Target, an antitoxin-system protein from Methanosarcinales (cytotoxic translational repressor of a toxin-antitoxin stability system): MSYDVLIERNAIREIKKFPKHDIQRIKETLKKLPDFPTGLDVKKLAGTRNIYRVRAGDYRILVELEINTLKVFSVIHRKQAYK

Starting antibody Fv: VH: EVQLVESGGGLIQPGGSLRLSCVVSGFTSDDDDMSWIRQAPGKGLEWVSVIILGTIKYYADSVKGRFTISRDSSQNTLYLQMNSLRAEDTAVYYCARDDDRFDAWGQGTLVTVSS VL: DIQMTQSPSPLSASVGDRVTITCQASQDISNMLNWYQQKPGKAPKLLIHDADSLQAGVPSRFSGSGSGTDFTFTISSLQPEDIATYYCQQPSLSRATFGGGTKVEIK

Predicted structure:
Amino acid sequence: MSYDVLIERNAIREIKKFPKHDIQRIKETLKKLPDFPTGLDVKKLAGTRNIYRVRAGDYRILVELEINTLKVFSVIHRKQAYK
Amino acid sequence: EVQLVESGGGLIQPGGSLRLSCVVSGFTSDDDDMSWIRQAPGKGLEWVSVIILGTIKYYADSVKGRFTISRDSSQNTLYLQMNSLRAEDTAVYYCARDDDRFDAWGQGTLVTVSS
Amino acid sequence: DIQMTQSPSPLSASVGDRVTITCQASQDISNMLNWYQQKPGKAPKLLIHDADSLQAGVPSRFSGSGSGTDFTFTISSLQPEDIATYYCQQPSLSRATFGGGTKVEIK
């Protein structure tokens, strides 16, 4: 089963601020999202019913899982994820 | 200076195919998102498609499955491949830079789909 | 999809009038709304982004306001060169949508 992947404008703005080699790594992970969770390093976020994080190197891609849609709403550095 | 120049419009029969081009200069094509917007004669603006981060693509429901947006970064050119054309696809097609707003537009290229 | 409802359409006014165009979004879009001017035979031109921020070179008689679902575009004193069609637009990346347009004419 393949998901429709939506990326929110705010997430794109966050990605564009990162160094270019990190952007490329994030892009590679984004290309795999239609097959979520297959081949991805995924954790469900505690206290949520449908929020997951997907690892892309030093970055965390935050997604909301809906019936046919995986919505990327944020991409953050792992340092921010531990605060 | 940012410039966008569309080409490839013309008259085509229903069911036909056409490829639009948009040659971009004055900004780095790898970092900018690009959209196609169309306007039927005497009608309003309709967003058609976007390519983001050079690889991720979205389409309006009216064209999904028939149109394909693509990009050749070596030639700094955006494409719109239009298949299975219908009379309702008749419009001026614009390419635009997409950075939370359409702040740079081409002049448009007319596509007429008619028997 | 987010639907954008624009009114009035069309609009007739006299030179010097204050002109107001409204745009209503079907859901909360914060301040993420743009306004464009289009003259016949020309590409649209961005006037206002993020509801109230004027693009460089845009005359100060143009302004915008609003947030959430209700937005307003104003020409404080209509000039002959302002005859055009005006569009609002929400910039959602996967589903950008435009209002239906408001054609502004001189009486």

The site combines target strand residues Asp4 to Ile7 and Lys71, loop residue Glu8, and a helical surface from Arg9 to Lys31 that mixes basic and hydrophobic side chains. Binder residues are marked heavy or light and numbered sequentially along each chain; all others belong to the target. Every structure and outcome here is a model's prediction, plausible but untested by experiment. The parent is the best design at each point.

## Mutant 1: heavy 56

Changing heavy isoleucine 56 to asparagine, in CDR-H2, ranks worse. The edit trades a hydrophobic side chain for a polar one, but neither parent nor mutant is placed reliably on the target, so contacts cannot explain the result.

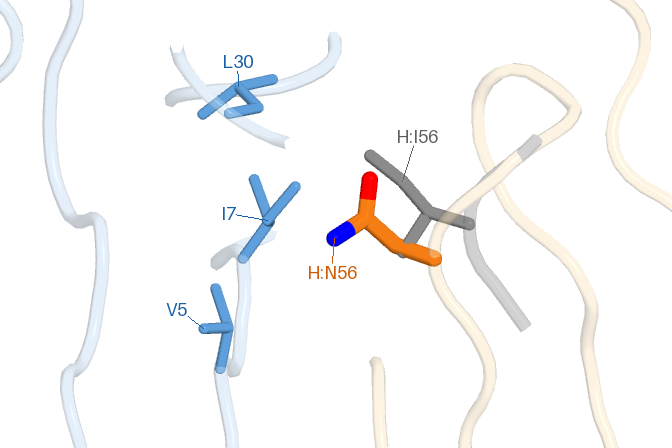
Heavy isoleucine 56 to asparagine near target Val5, Ile7 and Leu30, with the old side chain gray, the new one orange and target residues blue. Each close-up shows one of several predicted models, with close polar atoms joined by dashes; a bond that most other predictions lack is treated as absent in the text.

## Mutant 2: heavy 58

Heavy tyrosine 58 to tryptophan, also in CDR-H2, ranks worse. The binding geometry remains uncertain, leaving the larger ring's effect unexplained.

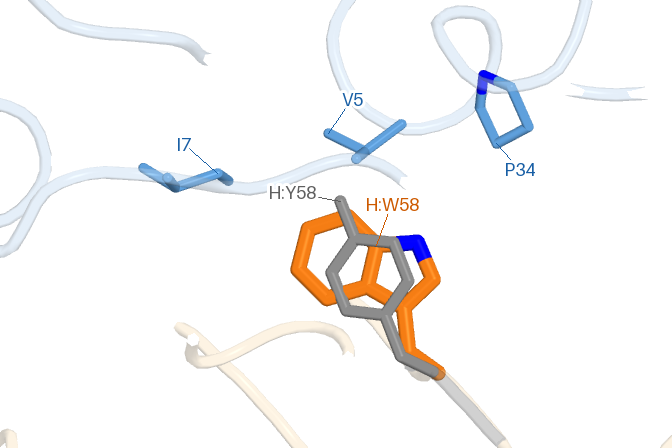
Heavy tyrosine 58 to tryptophan near target Val5, Ile7 and Pro34, with the old binder laid onto the new pose.

## Mutant 3: light 91 and 94

Two CDR-L3 edits, light proline 91 to alanine and light serine 94 to valine, rank far better and give a new parent. The model now settles on a pose. Light Val94 pairs backbone to backbone with target Ile7, makes a backbone hydrogen bond to Arg9, and rests against Ile7 and Ile12. Light Ala91 only grazes Arg9. Valine plausibly suits this hydrophobic patch, while removing proline may free the loop, but their contributions cannot be separated.

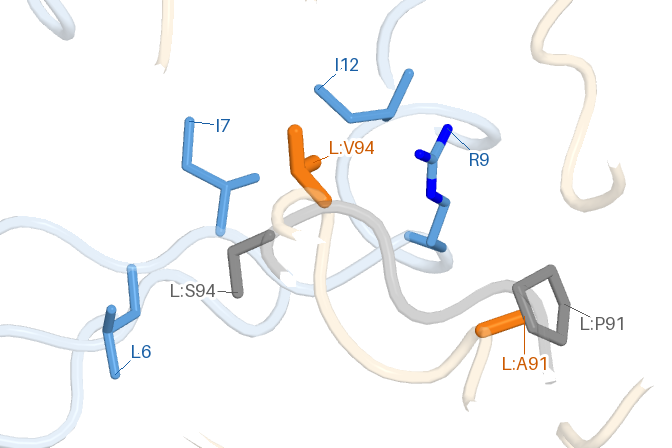
Light serine 94 to valine and proline 91 to alanine, with target Leu6, Ile7, Arg9 and Ile12.

## Mutant 4: heavy 33 and 98

Heavy aspartate 33 to glutamate (CDR-H1) with heavy aspartate 98 to serine (CDR-H3) ranks far worse. Heavy 98 loses its salt bridge to target Arg9. Heavy 33 switches from Lys16 to Arg9, and heavy Asp99 takes over Lys16. Packing against Ile12, Arg13 and Lys27 is lost elsewhere, suggesting that the reshuffled charge pairs come at the expense of fit.

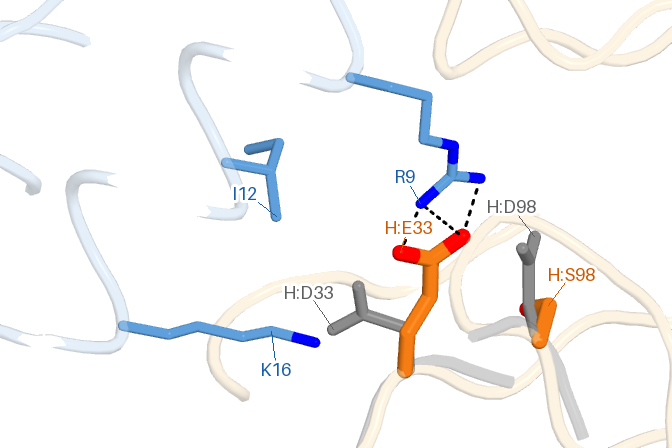
Heavy aspartate 33 to glutamate and aspartate 98 to serine, with target Arg9, Ile12 and Lys16.

## Mutant 5: light 91

Light alanine 91 to tryptophan makes binding less likely, by the model. The ring lies against target Arg9, which alanine hardly reaches, but light Val94 loses its backbone hydrogen bond to that residue. The added bulk may disturb a more useful interaction.

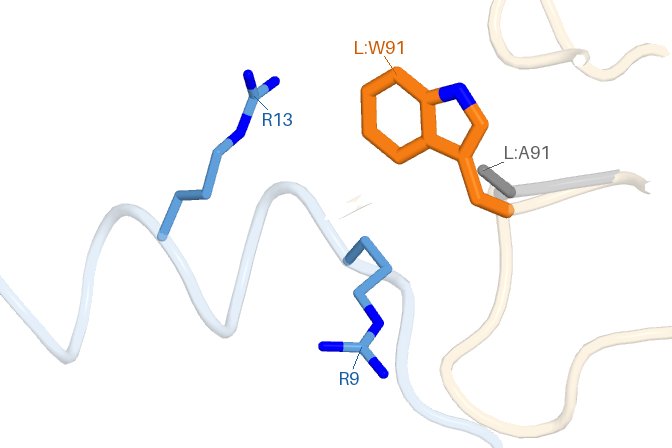
Light alanine 91 to tryptophan, with target Arg9 and Arg13.

## Mutant 6: heavy 98 and light 94

Heavy aspartate 98 to asparagine plus light valine 94 to threonine ranks far worse. Both edits roughly preserve shape while changing chemistry. Neutral heavy Asn98 loses the Arg9 salt bridge. Light Thr94 keeps its Ile7 contacts and adds a hydrogen bond there, but lets go of Ile12 and Arg9. Heavy Leu53 also leaves Ile12, and heavy Arg101 approaches the like-charged Arg13. New packing elsewhere on Leu6 and Arg9 apparently cannot compensate, and either edit could be responsible.

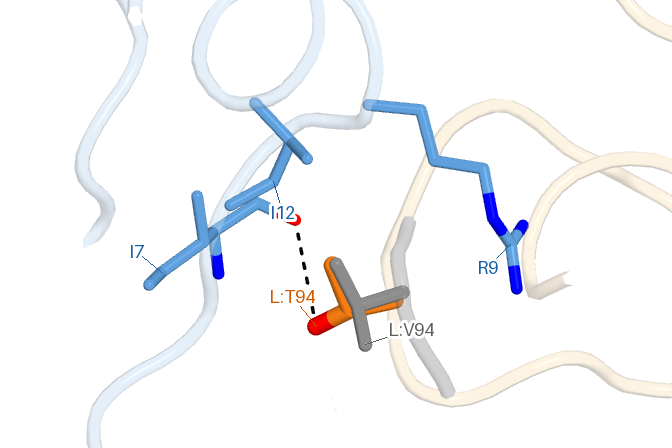
Light valine 94 to threonine, with target Ile7, Arg9 and Ile12.

## Mutant 7: heavy 98 and light 94 again

With heavy aspartate 98 to tyrosine and light valine 94 to glutamine, the model finds binding far less likely. No dependable pose remains. Removing the charge that faces Arg9, or the compact hydrophobic group beside Ile7 and Ile12, may be the cause.

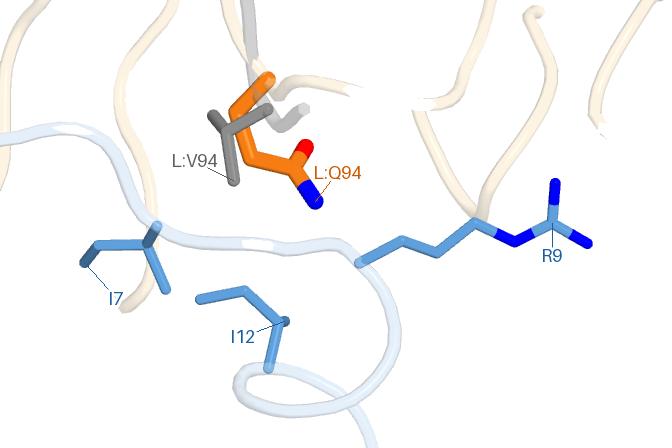
Light valine 94 to glutamine, with target Ile7, Arg9 and Ile12.

## Mutant 8: light 92 and 93

Light serine 92 to tryptophan and light leucine 93 to glutamate together rank worse. Light Trp92 keeps the backbone hydrogen bond to Arg9 and adds packing and a hydrogen bond with Glu8. Light Glu93 only skims Leu6 through Arg9, whereas leucine sits against Glu8; the two acids may repel. The salt bridge from light Arg95 to Asp4 disappears, as do CDR-H2 contacts from heavy Leu53 to Ile12 and heavy Ile56 to Lys27.

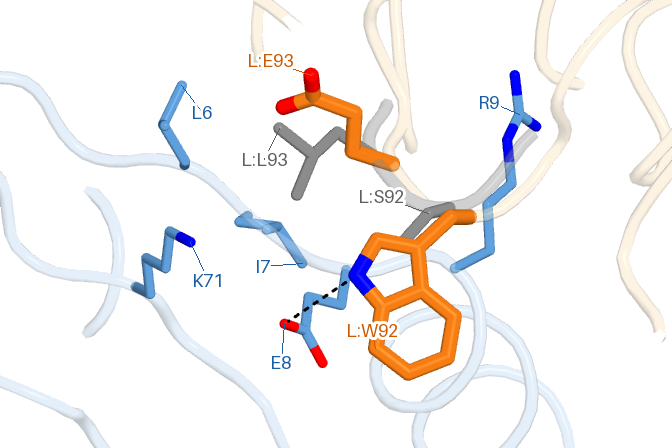
Light leucine 93 to glutamate and serine 92 to tryptophan, with target Leu6 through Arg9 and Lys71.

## Mutant 9: heavy 56

Heavy isoleucine 56 to leucine ranks better and is carried forward. Leucine retains the contacts with target Lys27 and Leu30 and also reaches Lys31. Moving the branch point outward probably fits this helix better, where lysine stems offer hydrophobic surface. Heavy Thr55 gains a hydrogen bond to Lys27. The improvement comes even though heavy Tyr58 loses its hydrogen bond to the Val5 backbone and heavy Asp61 nears the acidic Asp4.

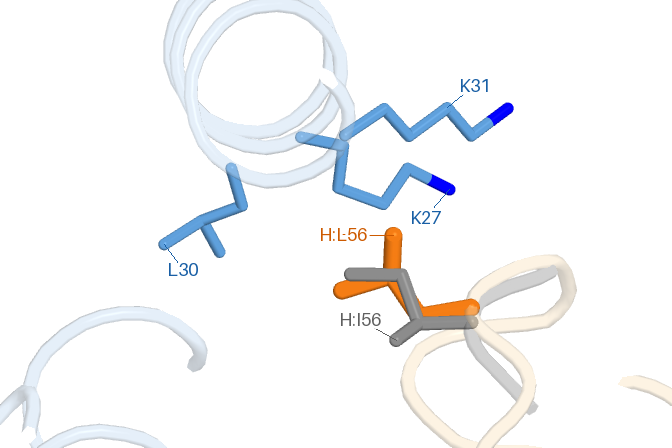
Heavy isoleucine 56 to leucine, with target Lys27, Leu30 and Lys31.

## Mutant 10: light 93

Light leucine 93 to tyrosine ranks worse than the new parent. The ring keeps the Glu8 contact and adds Leu6, so the contacts do not account for the drop.

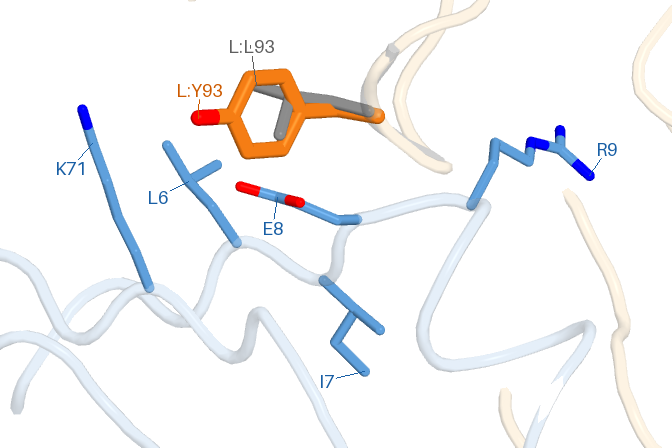
Light leucine 93 to tyrosine, with target Leu6 through Arg9 and Lys71.

## Mutant 11: heavy 55 and 56, light 92 and 95

This mutant combines heavy threonine 55 to asparagine, heavy leucine 56 to proline, light serine 92 to aspartate and light arginine 95 to leucine. It ranks far worse, and the model can no longer place it reliably. Proline may distort the loop facing Lys27, Leu30 and Lys31, light Asp92 could repel Glu8, and light Leu95 cannot keep the Asp4 salt bridge. No single cause is isolated.

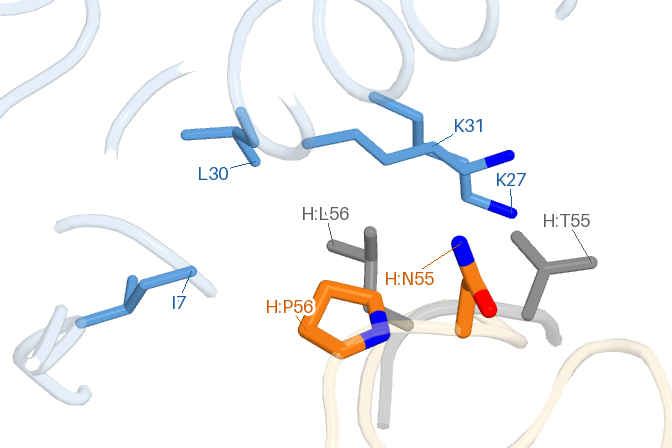
Heavy leucine 56 to proline and threonine 55 to asparagine, with target Ile7, Lys27, Leu30 and Lys31.

## Mutant 12: heavy 53 and 55, light 92 and 93

The edits are heavy leucine 53 to phenylalanine, heavy threonine 55 to serine, light serine 92 to phenylalanine and light leucine 93 to tyrosine. The mutant is more likely to bind, by the model, and becomes the parent.

Heavy Phe53 keeps leucine's contacts with Ile12, Ile15, Lys16 and Lys27 and extends to Ile23. Heavy Ser55 preserves the Lys27 hydrogen bond. Light Phe92 adds packing against Glu8 while retaining its backbone bond to Arg9, and light Tyr93 spans Leu6, Ile7 and Glu8. Broader coverage with these hydrogen bonds intact may explain the gain. Light Tyr93 ranks worse alone, so it either depends on its companions or is outweighed by them.

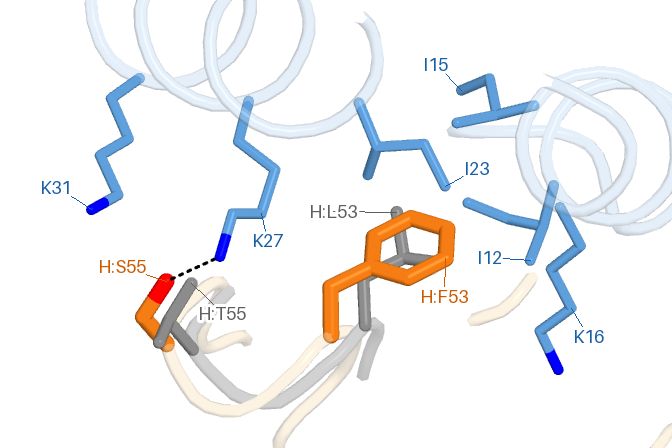
Heavy leucine 53 to phenylalanine and threonine 55 to serine, with target Ile12, Ile15, Lys16, Ile23, Lys27 and Lys31.

## Mutant 13: heavy 54, light 91, 93 and 94

Heavy glycine 54 to methionine, light alanine 91 to glycine, light tyrosine 93 to phenylalanine and light valine 94 to alanine together rank far worse. Light Ala94 keeps only its backbone pairing with Ile7, giving up packing against Ile7, Arg9 and Ile12 and the hydrogen bond to Arg9. That is the clearest loss, since light Phe93 and light Gln27 both gain contact with Lys71. Heavy 54 still makes no lasting contact and light 91 hardly any, though moving glycines could alter loop shape.

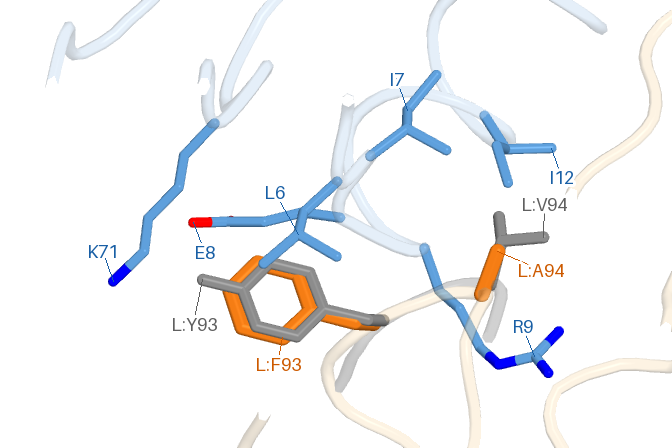
Light tyrosine 93 to phenylalanine and valine 94 to alanine, with target Leu6 through Arg9, Ile12 and Lys71.

## Mutant 14: heavy 55

Heavy serine 55 to glutamate ranks about level with the parent and is not kept. Salt bridges and packing with Lys27 and Lys31 replace the Lys27 hydrogen bond. The cost of desolvating and ordering these flexible side chains may cancel their attraction.

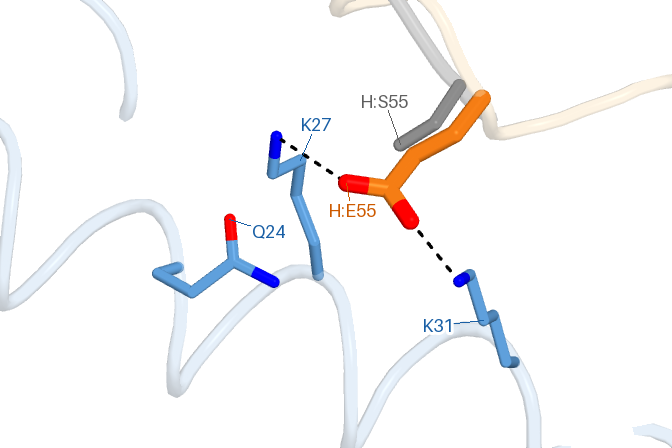
Heavy serine 55 to glutamate, with target Gln24, Lys27 and Lys31.

## Mutant 15: heavy 55, 56, 58 and 99

In the heavy chain, serine 55 to arginine, leucine 56 to isoleucine, tyrosine 58 to phenylalanine and aspartate 99 to isoleucine make binding far less likely, by the model. Heavy Arg55 loses the Lys27 hydrogen bond and brings positive charge against Lys31. Heavy Ile56 keeps leucine's contacts, heavy Phe58 adds Val5 to its Ile7 contact, and heavy Ile99 loses a faint contact with Lys16. Heavy Asp100 gains a salt bridge to Arg9, while light Arg95 loses its bridge to Asp4. Repulsion and the reversal of mutant 9 are plausible contributors.

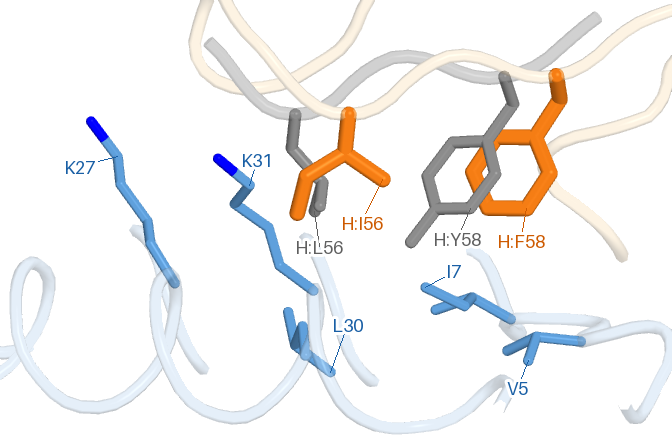
Heavy leucine 56 to isoleucine and tyrosine 58 to phenylalanine, with target Val5, Ile7, Lys27, Leu30 and Lys31.

## What the predictions favor

Mutant 12 is the best overall, ranking far better than the start with a confidently modelled interface. It carries heavy Phe53, Ser55 and Leu56, and light Ala91, Phe92, Tyr93 and Val94.

Final design: VH: EVQLVESGGGLIQPGGSLRLSCVVSGFTSDDDDMSWIRQAPGKGLEWVSVIIFGSLKYYADSVKGRFTISRDSSQNTLYLQMNSLRAEDTAVYYCARDDDRFDAWGQGTLVTVSS VL: DIQMTQSPSPLSASVGDRVTITCQASQDISNMLNWYQQKPGKAPKLLIHDADSLQAGVPSRFSGSGSGTDFTFTISSLQPEDIATYYCQQAFYVRATFGGGTKVEIK

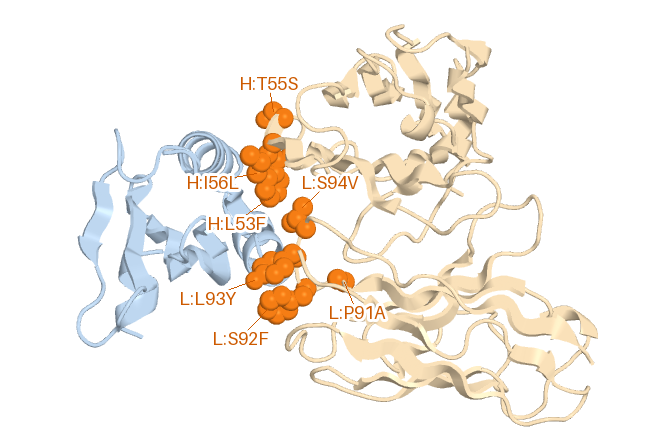
The final complex, with the target pale blue, the binder pale orange and side chains that differ from the start as orange spheres.

The predictions favor a CDR-L3 whose backbone pairs with target Ile7 and Arg9. Light 94 appears to need a compact hydrophobic side chain such as valine, and at light 91 alanine beats tryptophan. Aromatics at light 92 and 93 cover Leu6 to Glu8, though they are supported only in combination with other edits.

On the helical surface, the favored design has an aromatic at heavy 53, a small hydrogen-bonding residue at heavy 55 and leucine at heavy 56. Heavy aspartates 31, 33, 98 and 100 meet target Lys20, Lys16, Arg9 and Arg13 respectively, while light Arg95 and heavy Lys64 pair with Asp4.

The predictions argue against replacing heavy Asp98 or light Val94: every mutant that does so ranks far worse, although none changes either alone. Acids beside Glu8, positive charge at heavy 55 and proline at heavy 56 are also suspect, again from combined edits. Extra packing or salt bridges do not by themselves ensure a better rank.